Ribosomal protein uL22 from Chloroflexota poses a mixed chemical problem at this site: exposed hydrophobic side chains lie among charged ones, on helices and their adjoining loops. A binder has to cover the former without stranding the latter. The contacts and outcomes described here are predictions from a structural model, plausible but untested by experiment.

Target: MPTKAIFKNIRVSHKRIQLLANMVKGKNVNDALDILKFYPSPSAQHVYKAVKSAASNAENNDMLNPNRLVISTIFANKGLTIKRFKPMARGRAGRVSKFSSHLTVIVDEEA

Starting nanobody: QVQLVESGGGSVQAGGSLRLSCVASGDINSDGILGWFRQAPGKEREGVAALRIRNGKTYYADSVKGRFTVSLDNAKNTVYLQMNSLKPEDTALYYCAALTIRYGSGGSITAKLYWGQGTQVTVSA

Predicted structure:
């Protein structure tokens, strides 16, 4: 039975999150977590937390064996982009975009 | 396929130093990452140090930062872990690790993590 976790409003661009998602899609959860621990990127921590959350939900709520879980689906969507006016050096004004992403992780037990 | 062979583990008193070596063979490309994990008894395996092959940039766990140094000798395909100011908490089985990353047609990404057999490091008080 598939178990989902959704992490919303991650303050990282969806492009960086999607790269990591593609790296771990289809893998055993424990292997994916090891890859994410090893990969030296701050964005990897967000993906790690989402995968771990989905696995914990599967174990705790659906009583699935955590060693048999596979990431069946993982993807990132663009979240809300907040455009803010920020005072900058005299004579210049800038707009600052704050990007967010939504990360969806679905785990399932191996056949 | 990648093979990793560690050496250099052993016993040392607190405050001492050890240098671990890992000879890597097989198909490792410049997009890969080399480094070290460790696992103490009763604890989860944790990352210790990592090095990006393409640019040599290094990354360390907070618990070892300033004491451990990871480096790569490309000519020998050997990654090193210099461990200084060792503490009893550093006692663990140390694994060399390699992450290969391949970009396929259609934008697919294949990543695979390879492990060595591990070398024991024991730090006595």
């Amino acid at each position: 039975m598939p178990t989902k976790a959704i992490f919303k409003n991650i303050r990282v661009s969806h492009k960086r999150i999607q790269l990591l998602a593609n790296m771990v899609k289809g893998k055993n959860v424990n292997d994916a977590l090891d890859i994410l621990k090893f990969y030296p990127s701050p964005s990897a921590q967000h993906v790690y937390k989402a995968v771990k959350s989905a696995a914990s939900n599967a174990e705790n709520n659906d009583m699935l064996n955590p060693n048999r879980l596979v990431i069946s689906t993982i993807f990132a969507n663009k979240g809300l982009t907040i455009k803010r006016f920020k005072p900058m050096a005299r004579g210049r004004a800038g707009r600052v975009s704050k990007f967010s992403s939504h990360l969806t992780v679905i785990v399932d037990e191996e056949a | 396929q990648v093979q990793l062979v560690e050496s250099g583990g052993g016993s040392v008193q607190a405050g001492g130093s050890l240098r671990l070596s890992c000879v890597a063979s097989g198909d490792i490309n410049s997009d890969g990452i080399l480094g070290w994990f460790r696992q103490a008894p009763g604890k989860e395996r944790e990352g210790v140090a990592a090095l990006r092959i393409r640019n040599g940039k290094t990354y360390y766990a907070d618990s070892v930062k300033g004491r451990f140094t990871v480096s790569l000798d490309n000519a020998k395909n050997t990654v090193y872990l210099q461990m200084n100011s060792l503490k009893p908490e550093d006692t663990a089985l140390y694994y060399c690790a390699a992450l290969t990353i391949r970009y396929g047609s259609g934008g697919s990404i294949t990543a695979k993590l390879y492990w060595g057999q591990g070398t024991q490091v024991t730090v006595s008080a």

Numbering runs sequentially along each chain, with no antibody scheme. At the outset, the nanobody's Ile33, Phe37, Ala97, Leu99 and Leu113 gathered around target Phe38, while CDR3 extended across target Met23. Framework Glu44 and Arg45 formed salt bridges with target Lys37 and Asp34, respectively. Each design was compared with the template, meaning the best sequence so far. All swaps are in the nanobody.

The first design was I33V + N55D + G104Y. Ile33, in CDR1, lay against target Phe38, Tyr39 and Pro40, while Asn55 and Gly104 had no lasting partners. The prediction came out level, and the template stayed. Valine kept the same contacts and the other new residues stayed clear of the target, suggesting that a smaller hydrophobe was tolerable here.

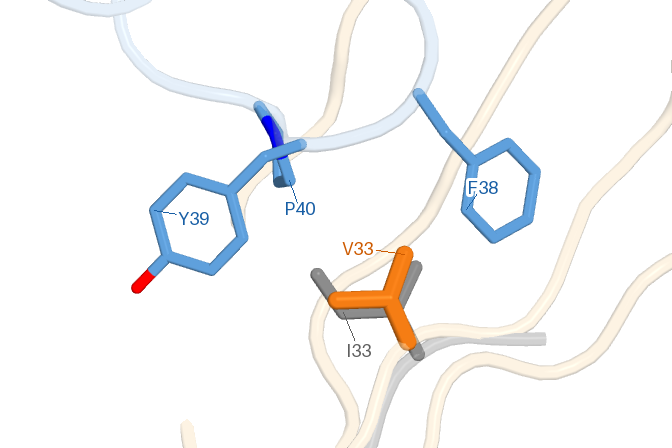
I33V beside target Phe38, Tyr39 and Pro40, with the old side chain gray, the new one orange and the target blue. Dashes in these pictures mark polar contacts in a single prediction; some don't hold up in repeat predictions, and the text doesn't count them.

In L34Y + A111M + L113N, the old Leu34 grazed target Phe38. In CDR3, Ala111 touched target Met23 and hydrogen-bonded through its backbone to Lys27, and Leu113 rested on target Asp34, Ile35 and Phe38. This design came out far behind, with no reliable placement on the target. Polar asparagine may have suited that largely nonpolar patch poorly, though either larger residue could also have interfered.

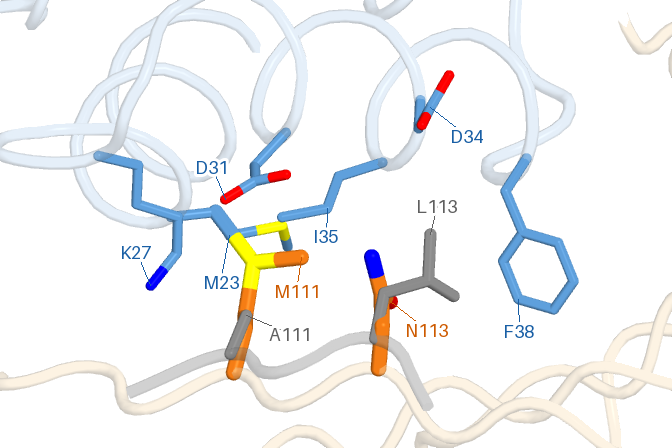
A111M + L113N with target Met23, Lys27, Asp31, Asp34, Ile35 and Phe38.

G35S added a small polar side chain in CDR1, where glycine had just brushed target Phe38. It fell behind in the prediction. Serine made no persistent contact, so perhaps there was little room here or the backbone preferred glycine.

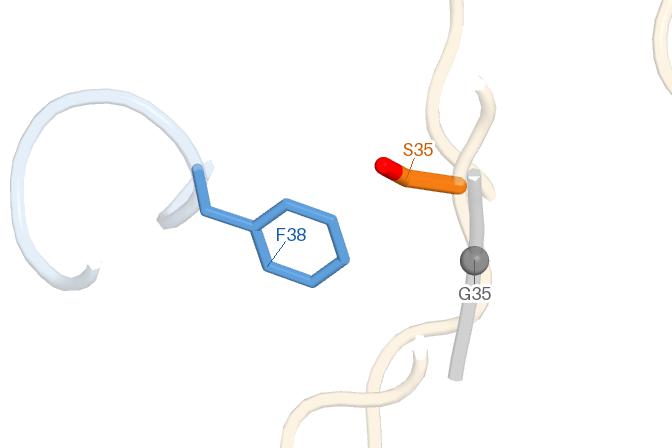
G35S near target Phe38.

I33K + I101Y + L113H replaced Ile33 over target Phe38 to Pro40, Ile101 against target Met23 and Tyr39, and Leu113 beside target Ile35 and Phe38. The prediction put it far behind and could not settle on a binding mode. Adding charge and polar rings to a hydrophobic face was probably costly, but no single swap could be blamed.

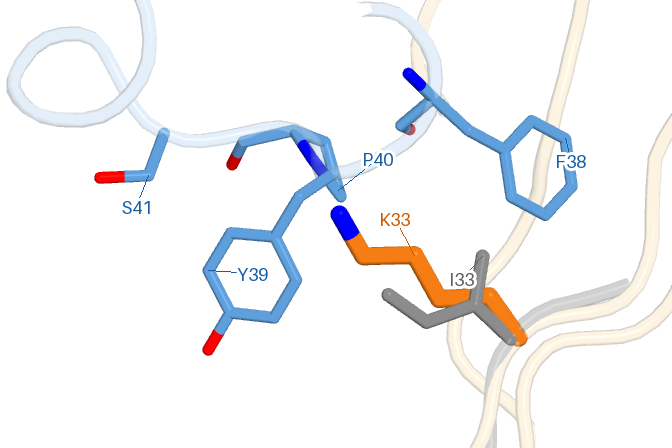
I33K, overlaid on the earlier pose, with target Phe38, Tyr39, Pro40 and Ser41.

I33Y + S105P + T110D again changed the isoleucine over target Phe38 to Pro40, along with two CDR3 residues lacking regular contacts. It came out ahead and became the template. Tyr33 kept the isoleucine's partners, Pro105 stayed off the target, and Asp110 just reached target Lys27. A broader ring, a stiffer loop or charge attraction could each have helped.

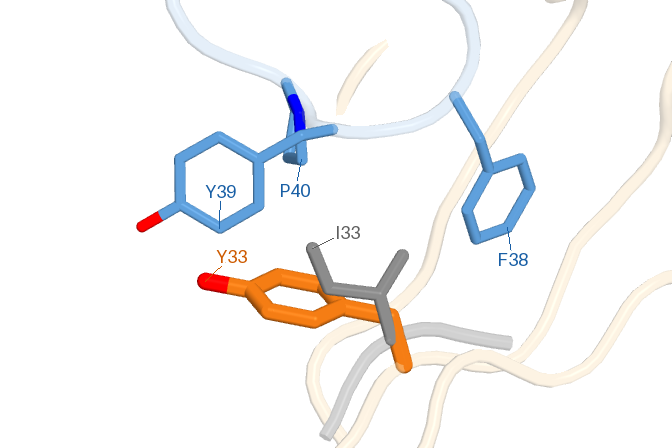
I33Y against target Phe38, Tyr39 and Pro40.

A97V enlarged the alanine at the base of CDR3 that touched target Phe38. The design moved ahead in the prediction and was carried forward. Valine met the same ring, and its extra methyl groups probably filled the space beside it more snugly. Here the gain belonged to one swap.

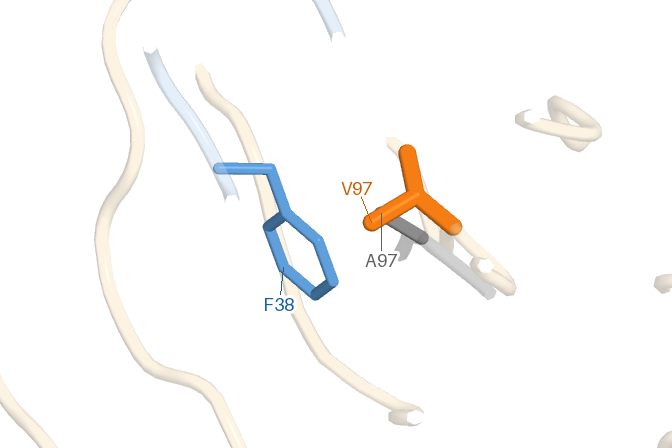
A97V beside target Phe38.

L34F + Y59H + G107P altered Leu34 at the fringe of target Phe38, Tyr59 of CDR2 against target Pro40, and Gly107, whose backbone now hydrogen-bonded to target Asn22. The result was essentially a tie, leaving the template in place. All these contacts survived, presumably because histidine still offered a flat ring and proline retained a backbone carbonyl.

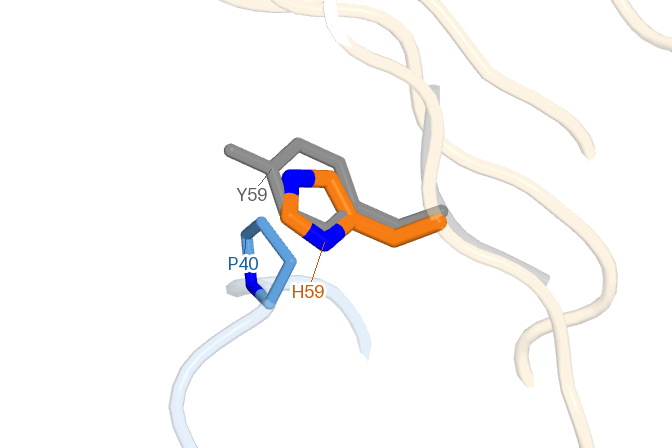
Y59H beside target Pro40.

Next came A50E + Y59L + L113Y. Ala50 of CDR2 touched target Phe38 in the template, Tyr59 met target Pro40, and Leu113 covered target Asp34, Ile35 and Phe38. The design finished far behind, without a dependable docking arrangement. A carboxylate against the phenyl ring was one plausible cause, and a poorly fitting tyrosine at 113 another.

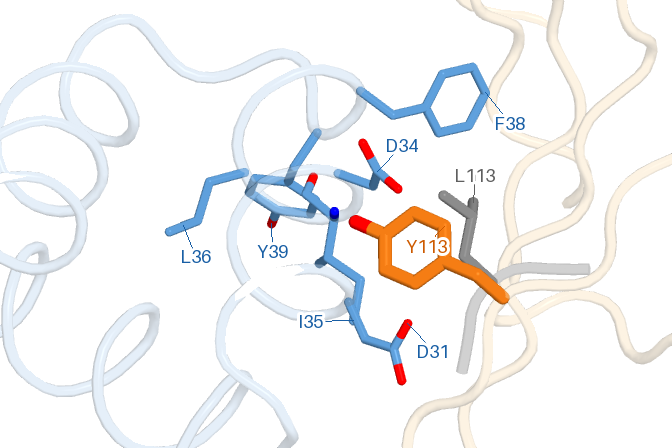
L113Y, overlaid on the earlier pose, with target Asp31, Asp34, Ile35, Leu36, Phe38 and Tyr39.

Y33D + A50M + I109S changed Tyr33 over target Phe38 to Pro40, Ala50 beside target Phe38, and Ile109 of CDR3, which lay across target Leu19, Asn22 and Met23. It came out far behind. Asp33 kept only Phe38, and nanobody Phe37 lost target Lys37. Met50 reached Pro40 as well as Phe38, and Ser109 hydrogen-bonded to the backbone of Asn22 and Met23, but these additions apparently could not repay the lost hydrophobic cover.

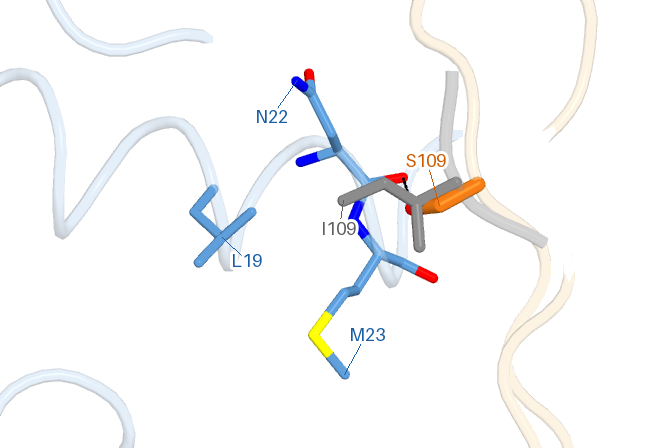
I109S with target Leu19, Asn22 and Met23.

L34P + K112N involved the leucine skimming target Phe38 and a CDR3 lysine with no regular partner. The prediction placed it ahead, making it the new template. Pro34 remained marginal, Asn112 brushed target Lys27, and Leu99 gained target Tyr39, although a salt bridge that Asp110 had formed with Lys27 disappeared. Proline may have adjusted the neighbouring loops, or removing a positive charge near Lys27 may have helped.

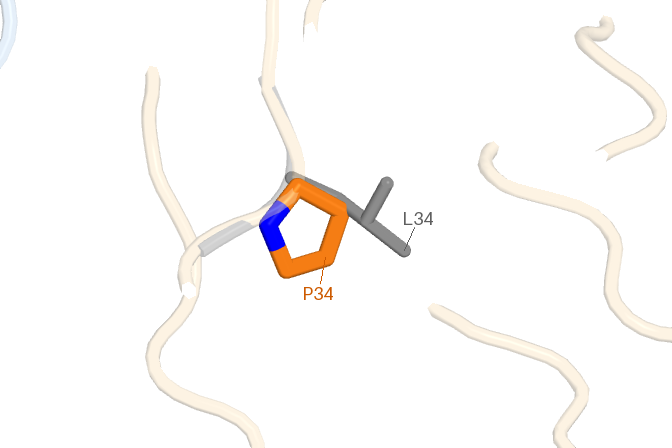
L34P, with no target residue near enough to be drawn.

G107Y put a large ring on the glycine whose backbone bonded to target Asn22. It drew level with the template and was not kept. Tyrosine only grazed Asn22, without the hydrogen bond, which suggested that this bond mattered little.

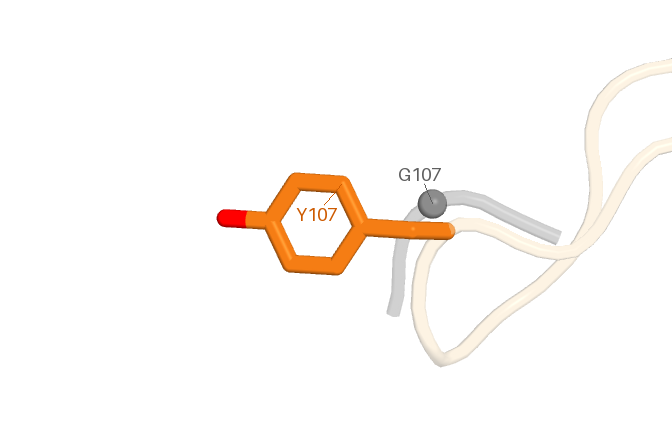
G107Y, with no target residue within drawing range.

In Y33Q + L99S + D110E, Tyr33 had covered target Phe38 to Pro40, Leu99 of CDR3 had nestled among target Ile35, Phe38 and Tyr39, and Asp110 had lightly touched target Lys27. The design dropped far behind, and no convincing complex emerged. Making two central residues polar seemed a likelier cause than lengthening a peripheral acid.

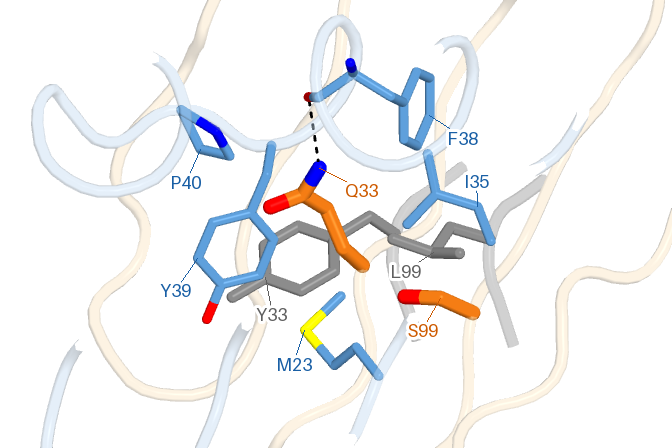
Y33Q + L99S with target Met23, Ile35, Phe38, Tyr39 and Pro40.

I109Y exchanged the isoleucine spanning target Leu19, Asn22 and Met23 for an aromatic residue. This came out behind. Tyrosine kept Leu19 and Met23 but lost Asn22, as though a flat ring followed the helix surface less well than a compact, branched chain.

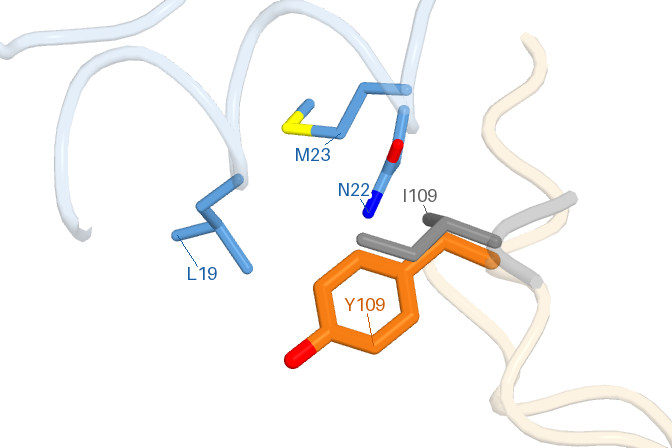
I109Y with target Leu19, Asn22 and Met23.

Y33V + P34L changed the tyrosine over target Phe38 to Pro40 and the proline at the edge of Phe38. The template stayed ahead of it. Leu34 was again marginal, and Val33 missed Tyr39, although nanobody Arg52 gained a hydrogen bond to Tyr39 and contact with Pro40. Valine had reached Tyr39 in the first design, so its coverage seemed to depend on context, and losing the proline may also have cost something.

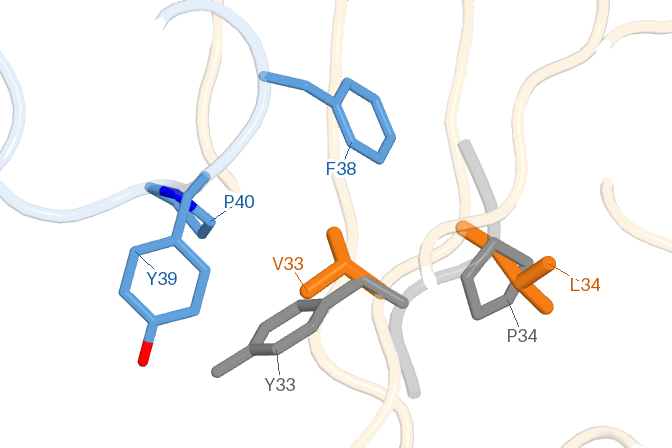
Y33V + P34L with target Phe38, Tyr39 and Pro40.

Y33V + V97A + S108R shrank Tyr33 and Val97, both in contact with target Phe38, and replaced a serine that had no stable partner. It landed far behind in the prediction. Val33 again missed Tyr39, Ala97 still touched Phe38, Arg108 found no partner, and nanobody Phe37 lost target Lys37. Thinning the cover around Phe38 was the likely cost, consistent with the earlier gain from A97V.

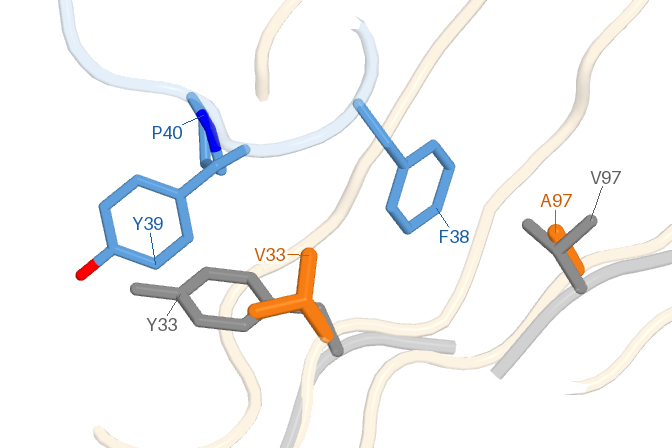
Y33V + V97A with target Phe38, Tyr39 and Pro40.

L99Q put an amide in place of the leucine among target Ile35, Phe38 and Tyr39. It came out far behind, with no trustworthy bound arrangement. Glutamine is close to leucine in size, so burying polar atoms was the probable trouble, and this could also account for the result with serine there.

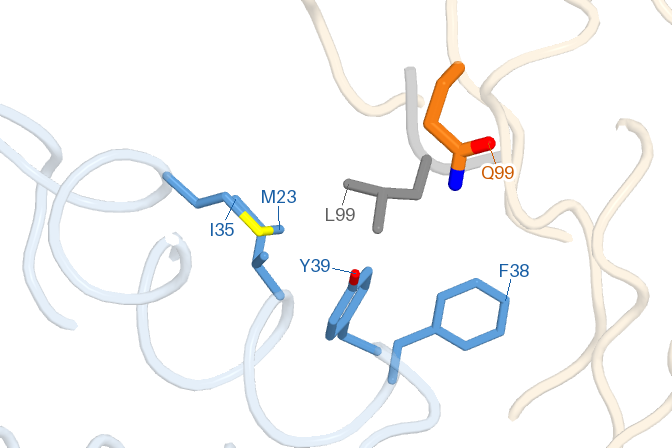
L99Q, overlaid on the earlier pose, with target Met23, Ile35, Phe38 and Tyr39.

The best design overall carried I33Y + L34P + A97V + S105P + T110D + K112N. It came out far ahead of the starting nanobody, with a confidently predicted interface.

Final nanobody: QVQLVESGGGSVQAGGSLRLSCVASGDINSDGYPGWFRQAPGKEREGVAALRIRNGKTYYADSVKGRFTVSLDNAKNTVYLQMNSLKPEDTALYYCVALTIRYGPGGSIDANLYWGQGTQVTVSA

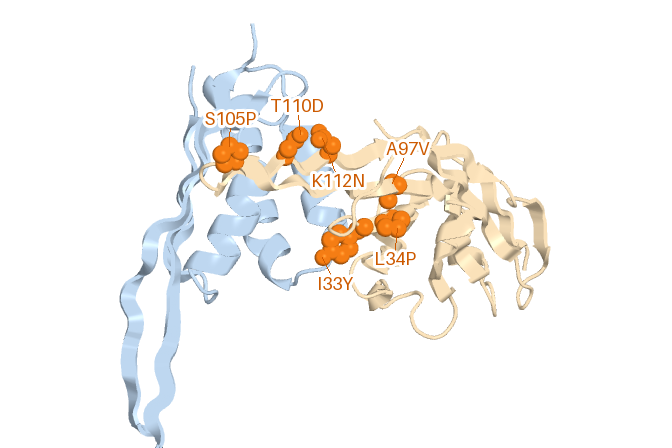
The final complex, with the target pale blue, the nanobody pale orange and side chains that differ from the start as orange spheres.

Taken together, the predictions favored a close hydrophobic enclosure for target Phe38 and its neighbours Ile35, Tyr39 and Pro40. Single swaps gave the clearest preferences in the nanobody: leucine over glutamine at 99, valine over alanine at 97, glycine over serine at 35, and isoleucine over tyrosine at 109, facing target Leu19 and Met23. Combined swaps supported, less directly, tyrosine at 33, leucine at 113 and alanine at 50. Framework Glu44 and Arg45 kept their salt bridges to target Lys37 and Asp34 but were never varied, while position 107 tolerated very different residues.

The main things to avoid were charges and small polar side chains on the hydrophobic face, reduced bulk at 33 and 97 together, and an aromatic ring at 109. Designs that traded nonpolar coverage for new hydrogen bonds came out behind in the prediction.